User: How can a nanobody cover a mostly helical site where oily side chains lie among polar and charged ones, which are costly to bury without a partner? The target is a ProQ/FinO domain-containing protein from Rhizobium sp. MHM7A.

Target: MRRSSLAWRRRMAKRLGQQDREAVLDFHKLLAKNHPQTFSDPASPVARLAPLKVGIHRDLCEKYPDVSKKTIRNFVNGYVYHPAYLRLTAVAQTNRIDLEGQVSGVVTEEQAQHSLALMEKHAAERKARQQSKSA

Starting nanobody: EVQLVESGGGLVQAGGSLGLSCSASGLTSNYYNMGWYRQAPGKQREFVARIITERSIKYADTVKGRFTISRDNAKNTVYLQMNSLKPEDTAVYYCSSYDFIDGEYWGQGTLVTVSS

The predicted pose of the binder on its target:
Amino acid sequence: MRRSSLAWRRRMAKRLGQQDREAVLDFHKLLAKNHPQTFSDPASPVARLAPLKVGIHRDLCEKYPDVSKKTIRNFVNGYVYHPAYLRLTAVAQTNRIDLEGQVSGVVTEEQAQHSLALMEKHAAERKARQQSKSA
Amino acid sequence: EVQLVESGGGLVQAGGSLGLSCSASGLTSNYYNMGWYRQAPGKQREFVARIITERSIKYADTVKGRFTISRDNAKNTVYLQMNSLKPEDTAVYYCSSYDFIDGEYWGQGTLVTVSS
């Protein structure tokens, strides 16, 4: 597992209870099994394959009605704000894919700027935590 | 479902000030950006201001120095403080939001009229 992926998982753990974390991991594994062209396995060294279709959360709710809306929301939040995903969406005109791996839109210039701003914020937060530990 | 509701529009004299607000509900995450656009009669909608994070704020050149965008994350509300208003600022002002999950949403708009 890459070091950045482990750090991300630890921050996610601070925001979710253990049962919620387990449900999200189980759902991620299910999605990687059922949609391997769209979602990489959680243990894969390739953390994210491509930007996702805007609104994919609604598609997931429709396809997995037996999975709680809370689990789906928590999964999508953790998935799309992961550092590896932000790097993919920081490049304008990159293709987005749907649940079937088909191209469904592109990253717009405005969306890439959104990703770059979040990457900057996360880097500043990481630096602040390192300085706090040293003090 | 995401809903955006603007308020604070009205009639104001040139040189005056007016504050707009936009409340968002139904958002999936705290990582959304919010912004303001405006549309004057007979013109295309134009960008006014956007806030992505406290360190990433952008203004249109025509409003820089006069308008200030800010947000209150606890209330999911974005504000546009408009100072030194000119008749050219007359427009319907639209709130917008975007994140990776919910996509792009627009409010219904609030009218600002600046009299000379």

Advisor: It has to match both shape and chemistry. All structures and outcomes here are computed from models of the interface, not measured. Numbering runs sequentially along each chain, without an antibody scheme. Each trial alters the parent sequence, meaning the best binder so far.

User: Binder Tyr98, in CDR3, rests against target Gln111 and His114. Does Tyr98Gln favour or disfavour binding?

Advisor: It favours predicted binding and enters the parent sequence. Gln98 only grazes target Glu110 and His114, while binder Phe100 gains contact with target Gln111 and loses a backbone hydrogen bond to Tyr81. Removing the ring may let the loop settle differently.

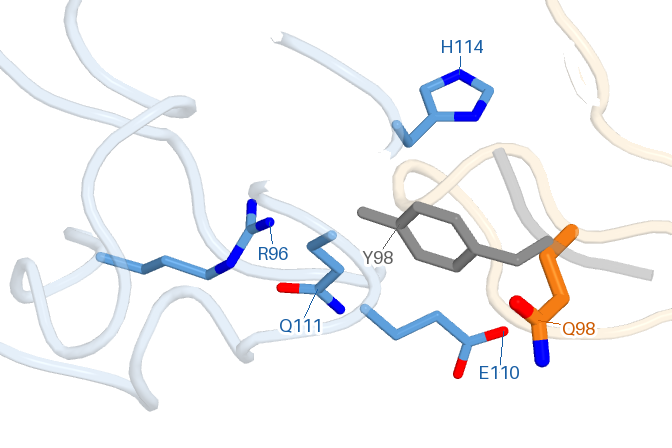
Tyr98Gln, with the old side chain gray, the new one orange, and target Arg96, Glu110, Gln111 and His114 blue. Throughout, dashed lines are the polar contacts of just the one model drawn; the discussion ignores those that don't recur across predictions.

User: Binder Asp102 skims target Val54, His57 and Arg58. True or false: with Asp102Gly, the nanobody binds less well than the parent sequence.

Advisor: True; it is predicted to bind far less well. No reliable placement emerges. Such faint contacts hardly explain the loss, but glycine may make CDR3 too flexible.

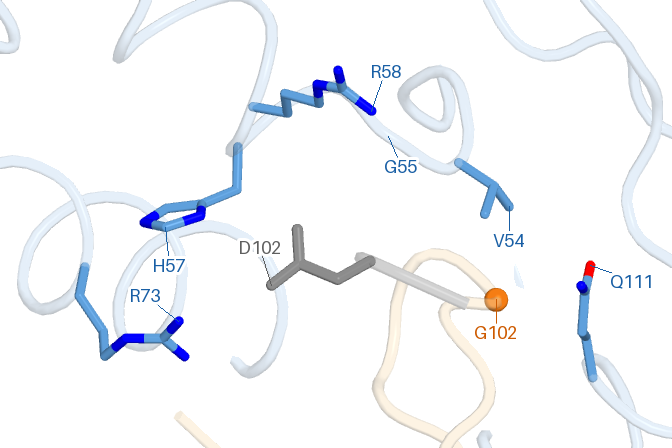
Asp102Gly laid onto the earlier pose, near target Val54, His57 and Arg58.

User: Binder Ser56, in CDR2, just reaches target Ala117. Would Ser56Asn outcompete the parent sequence?

Advisor: Plausibly not; they look evenly matched in the predictions, so serine stays. Asparagine sits more fully against Ala117, which apparently adds little.

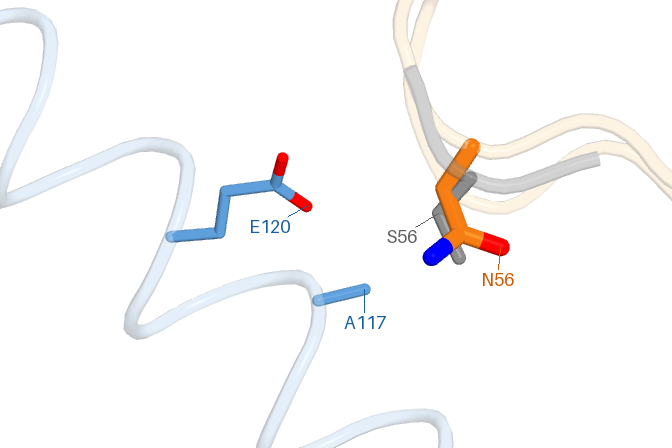
Ser56Asn beside target Ala117 and Glu120.

User: Binder Ile52 lies against target His114 and Ala117. What would you anticipate from Ile52Thr?

Advisor: A decline in predicted binding. Threonine holds no consistent contact. Binder Glu54 replaces Thr53 against target Lys121, and binder Tyr105 hydrogen-bonds to target Arg58, but these probably cannot repay the lost nonpolar packing.

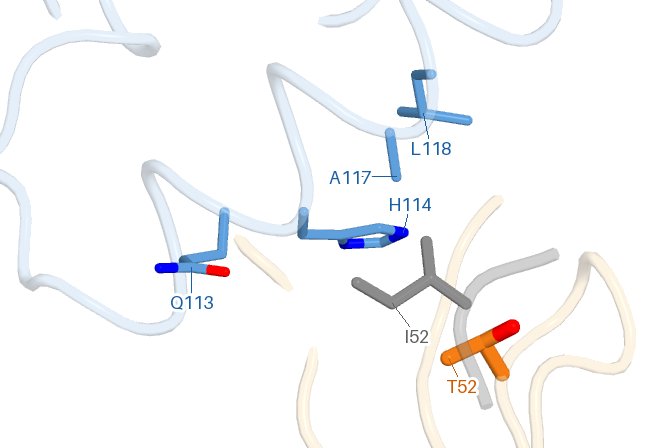
Ile52Thr near target Gln113, His114 and Ala117.

User: Suppose Ile52Val goes in against those same residues. Is that an upgrade?

Advisor: No, a predicted downgrade. Valine still meets target His114 and Ala117. Both shorter replacements lose, suggesting that isoleucine's extra reach matters as well as its oiliness.

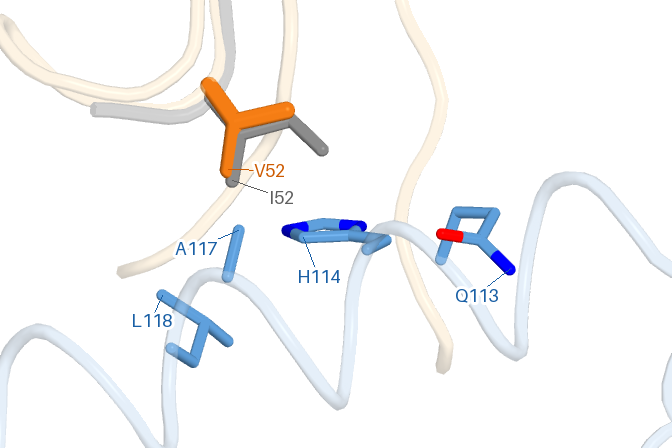
Ile52Val near target His114, Ala117 and Leu118.

User: Binder Ile101 touches target His57, Val76 and Val80 and hydrogen-bonds to Gly55, backbone to backbone. Does Ile101Phe favour or disfavour binding?

Advisor: It disfavours binding in the model. The Gly55 bond survives, but the pose shifts: the ring meets target Val80, Tyr81 and Tyr85, and binder Asp102 gains a backbone hydrogen bond with target Arg58. The ring may be too bulky for isoleucine's place.

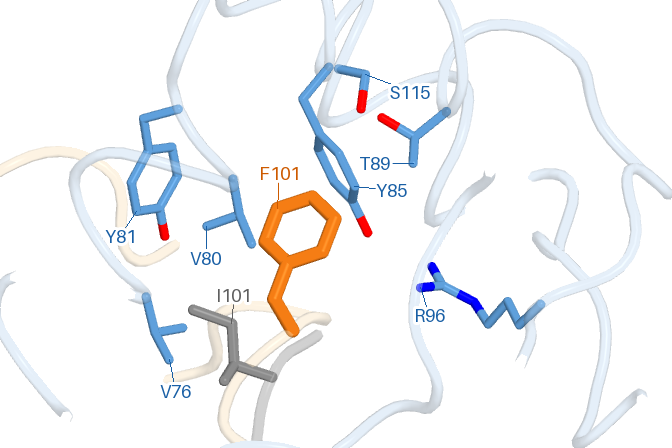
Ile101Phe among target Val76, Val80, Tyr81 and Tyr85.

User: Binder Ser29, in CDR1, brushes target Asn77. True or false: Ser29Tyr weakens binding.

Advisor: False; predicted binding is about the same, so serine remains. Tyrosine reaches target Met12, Arg15, Asn77 and Tyr81, but binder Tyr31 loses its backbone hydrogen bond with target Tyr81. Gain and loss may cancel.

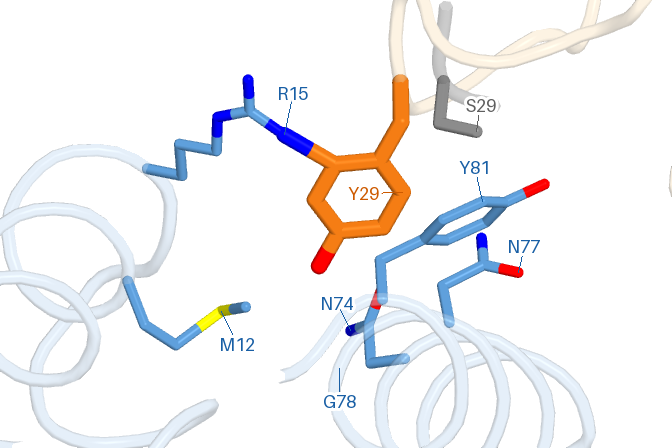
Ser29Tyr with target Met12, Arg15, Asn77 and Tyr81.

User: Binder Thr53 leans on target Lys121. Would Thr53Leu outcompete the parent sequence?

Advisor: No, it is predicted to lose by a wide margin. Its pose is uncertain, so contacts offer no explanation; perhaps there is too little room for leucine.

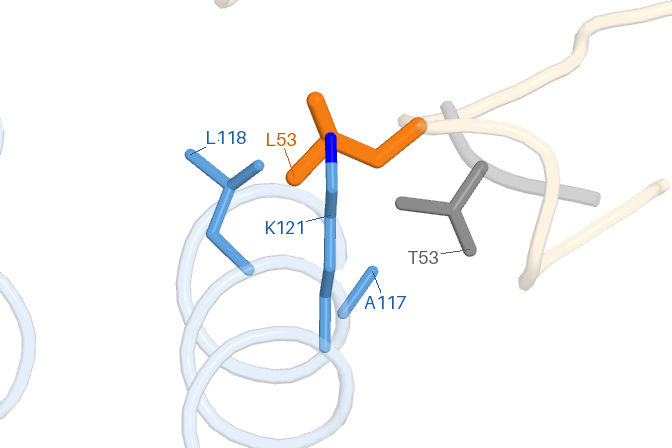
Thr53Leu laid onto the earlier pose, beside target Ala117, Leu118 and Lys121.

User: Binder Arg50 forms a salt bridge with target Glu110. What would you expect from Arg50Trp?

Advisor: A decline in computed binding. The model cannot place this variant with confidence. Tryptophan is bulky and neutral, so losing the charge pair is a likely cause.

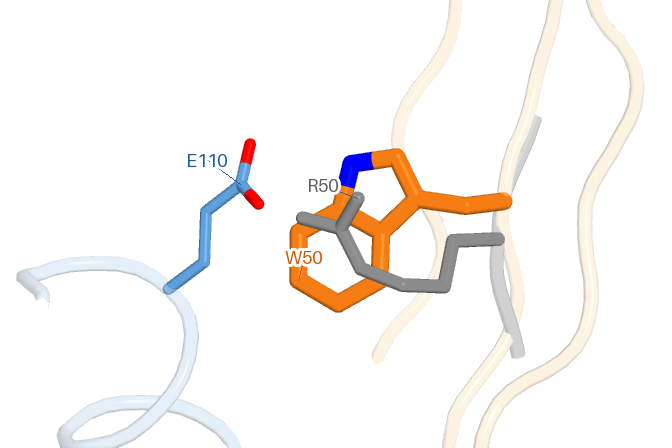
Arg50Trp with target Glu110.

User: Binder Asn33 sits against target His114. Would swapping in Asn33Thr be an upgrade?

Advisor: Yes, a predicted upgrade, and it is carried forward. Threonine hydrogen-bonds to His114. Binder Asn30 gains a hydrogen bond to target Asn77, while binder Ile52 and Phe100 reach target Gln113 and Thr89, respectively. A short hydroxyl-bearing side chain may suit the histidine and let the loops sit closer.

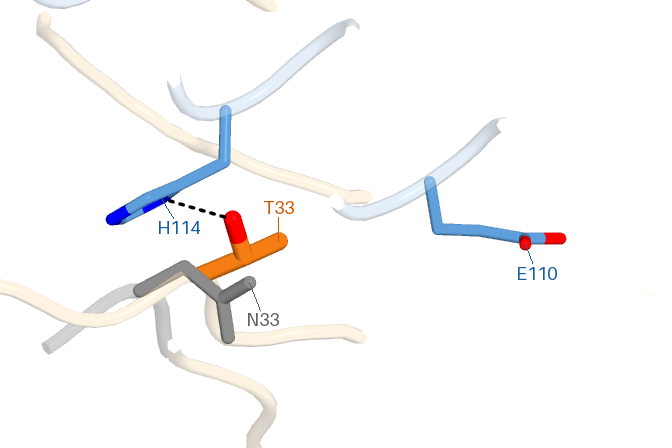
Asn33Thr beside target Glu110 and His114.

User: Binder Thr53 now contacts target Ala117 and Lys121. Does Thr53Phe help or hinder binding?

Advisor: It greatly hinders predicted binding. The ring meets target Leu118 and Lys121, and binder Gln98 gains target Glu110. However, the new Asn30 and Ile52 contacts disappear, as does binder Arg55's salt bridge with target Glu120. As with leucine, bulk here may displace the binder.

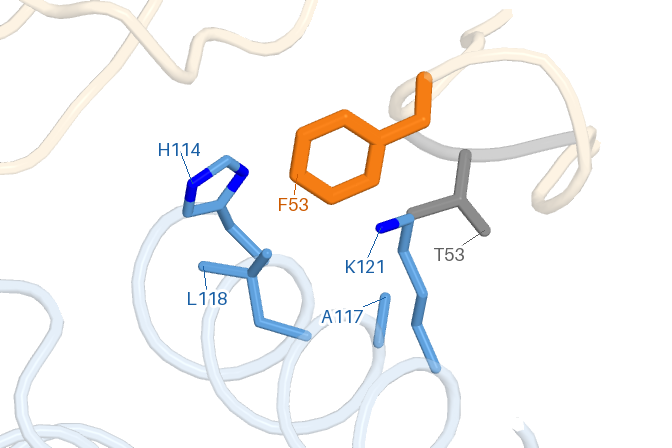
Thr53Phe near target Ala117, Leu118 and Lys121.

User: Binder Phe100 nestles among target Val80, Tyr81, Leu86, Thr89, Gln111, His114 and Ser115. True or false: Phe100Leu binds less well than the parent sequence.

Advisor: False; it is predicted to bind far better and becomes the parent sequence. Leucine keeps Val80, Tyr81, Gln111 and His114. Binder Gln98 gains a hydrogen bond to target Gln111, though binder Arg55 loses its salt bridge. A smaller, more flexible side chain may fit more comfortably despite touching less.

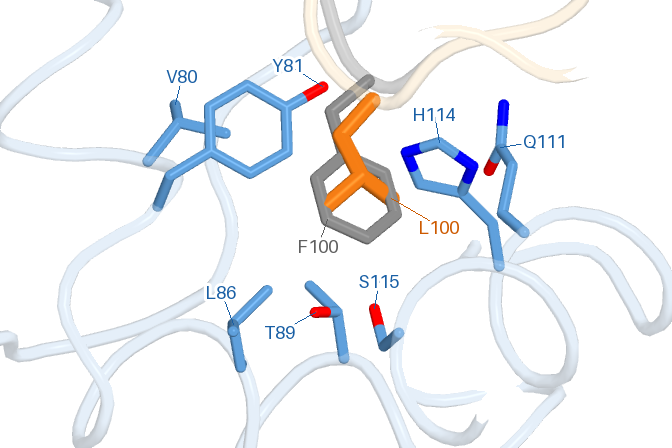
Phe100Leu among target Val80, Tyr81, Gln111 and His114.

User: Binder Thr28 contacts target His57 and makes backbone hydrogen bonds with Arg73 and Asn77. Would Thr28Leu outcompete the parent sequence?

Advisor: No, it is expected to lose heavily. Leucine touches target His57 and Arg73 and keeps the Arg73 bond, but not the Asn77 bond. Binder Asn30 also loses packing and a backbone bond with Asn77, and binder Gln98 loses its Gln111 bond. Extra packing by binder Leu100 and Ile101 apparently cannot offset a disturbed CDR1.

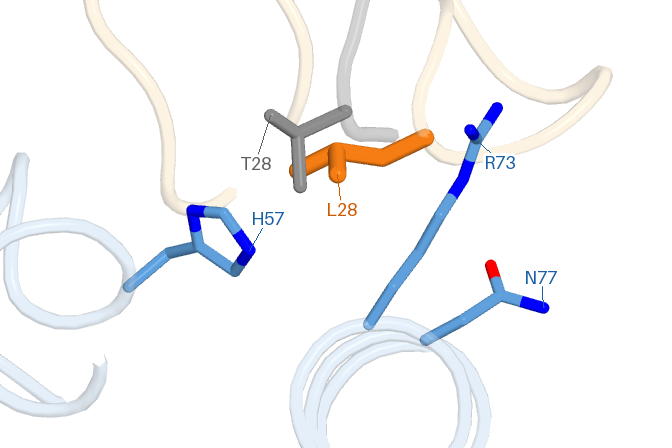
Thr28Leu with target His57, Arg73 and Asn77.

User: Binder Ile101, still bonded to target Gly55, now touches Val76, Asn77, Val80 and Tyr81. What would you anticipate from Ile101Asp?

Advisor: A steep predicted decline. Aspartate keeps target Gly55 and Val76 and forms a salt bridge with Arg73, while binder Asp102 pairs with target Arg58. Packing against target Val80 and Tyr81 goes, along with some CDR1 contacts. Charge pairs seem a poor trade for covering this oily patch.

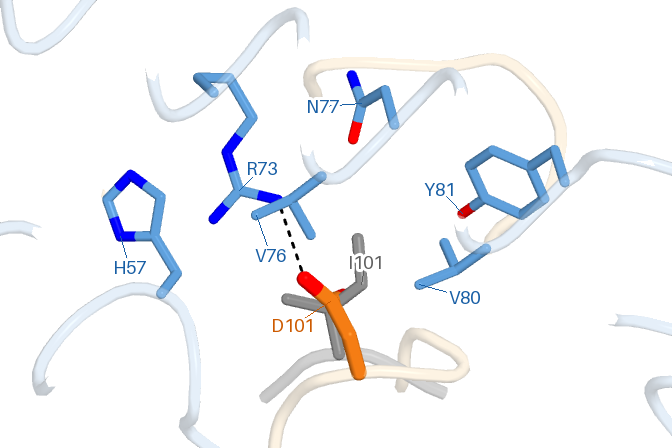
Ile101Asp among target Arg73, Val76, Val80 and Tyr81.

User: Back at binder Thr28, which contacts target His57, Arg73 and Asn77, would Thr28Ser be an upgrade?

Advisor: No, a large predicted downgrade. Serine touches and hydrogen-bonds to target Arg73 and keeps the backbone bond with Asn77, but leaves His57. Binder Asn30 and Gln98 suffer the same losses as with leucine, suggesting that threonine's particular shape positions the loop.

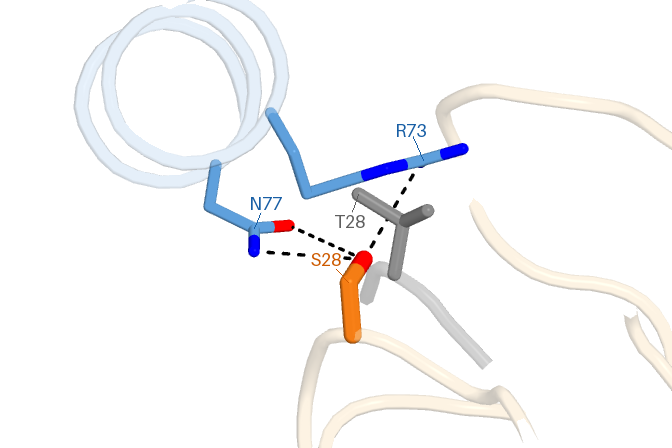
Thr28Ser near target Arg73 and Asn77, with the old binder laid onto the new pose.

User: Binder Ser29 now hydrogen-bonds to target Tyr81. Does Ser29Thr favour or disfavour binding?

Advisor: It strongly disfavours modelled binding. Threonine loses that bond and merely grazes target Val76, Asn77 and Val80. Binder Thr28 and Asn30 lose contacts with target Asn77, and binder Gln98 its Gln111 bond. Since tyrosine is tolerated in an earlier parent sequence, branching near the backbone may matter more than size.

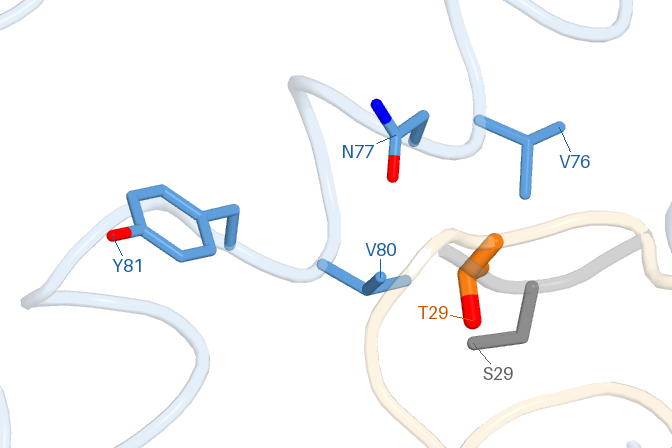
Ser29Thr beside target Val76, Asn77, Val80 and Tyr81.

User: Binder Tyr32 has only glancing contact with target His114. True or false: Tyr32Val weakens binding.

Advisor: False; predicted binding improves, and the swap is kept. Valine touches His114 just as lightly, so the contacts do not explain the gain.

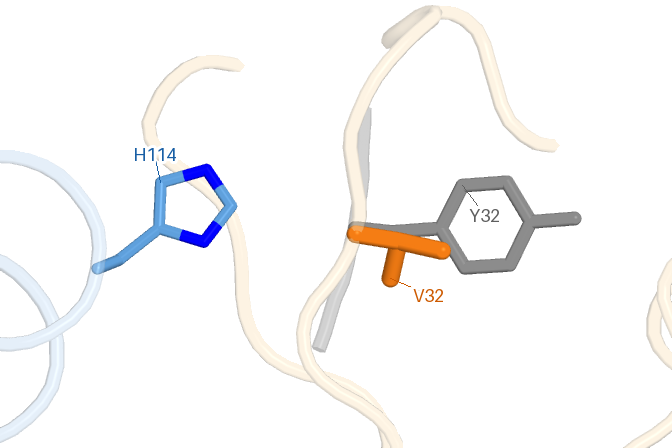
Tyr32Val beside target His114.

User: Which design comes out best, and what does this target want from a binder?

Advisor: The best combines Tyr32Val, Asn33Thr, Tyr98Gln and Phe100Leu. It has a confidently modelled interface and is predicted to bind far better than the start.

Final nanobody: EVQLVESGGGLVQAGGSLGLSCSASGLTSNYVTMGWYRQAPGKQREFVARIITERSIKYADTVKGRFTISRDNAKNTVYLQMNSLKPEDTAVYYCSSQDLIDGEYWGQGTLVTVSS

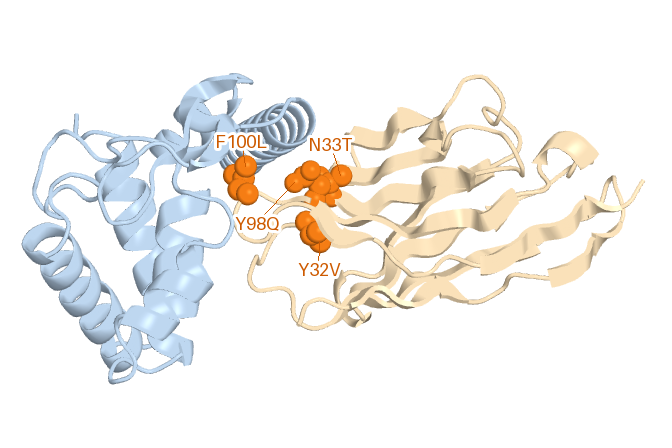
The final complex, with the target pale blue, the binder pale orange, and side chains that differ from the start as orange spheres.

In CDR3, the predictions favour medium-sized aliphatic side chains, Leu100 and Ile101, over target Val80 and Tyr81, with a backbone bond from Ile101 to target Gly55. Beside them, polar Gln98 pairs with target Gln111.

In CDR1, they favour compact hydrogen-bonding residues: Thr28 at target His57, Arg73 and Asn77, Ser29 at target Tyr81, and Thr33 at target His114. Binder Asn30 and Tyr31 add contacts but are untested, and Val32 is preferred for unclear reasons. In CDR2, they favour Ile52's full nonpolar reach and a small Thr53 along the target helix bearing Ala117.

They argue against bulk at binder position 53, shortening Ile52, a ring or negative charge at 101, glycine at 102 and tryptophan at 50. Even removing a methyl group at 28 or adding one at 29 is predicted to be costly. Judge each new contact alongside what the rest of the interface gives up.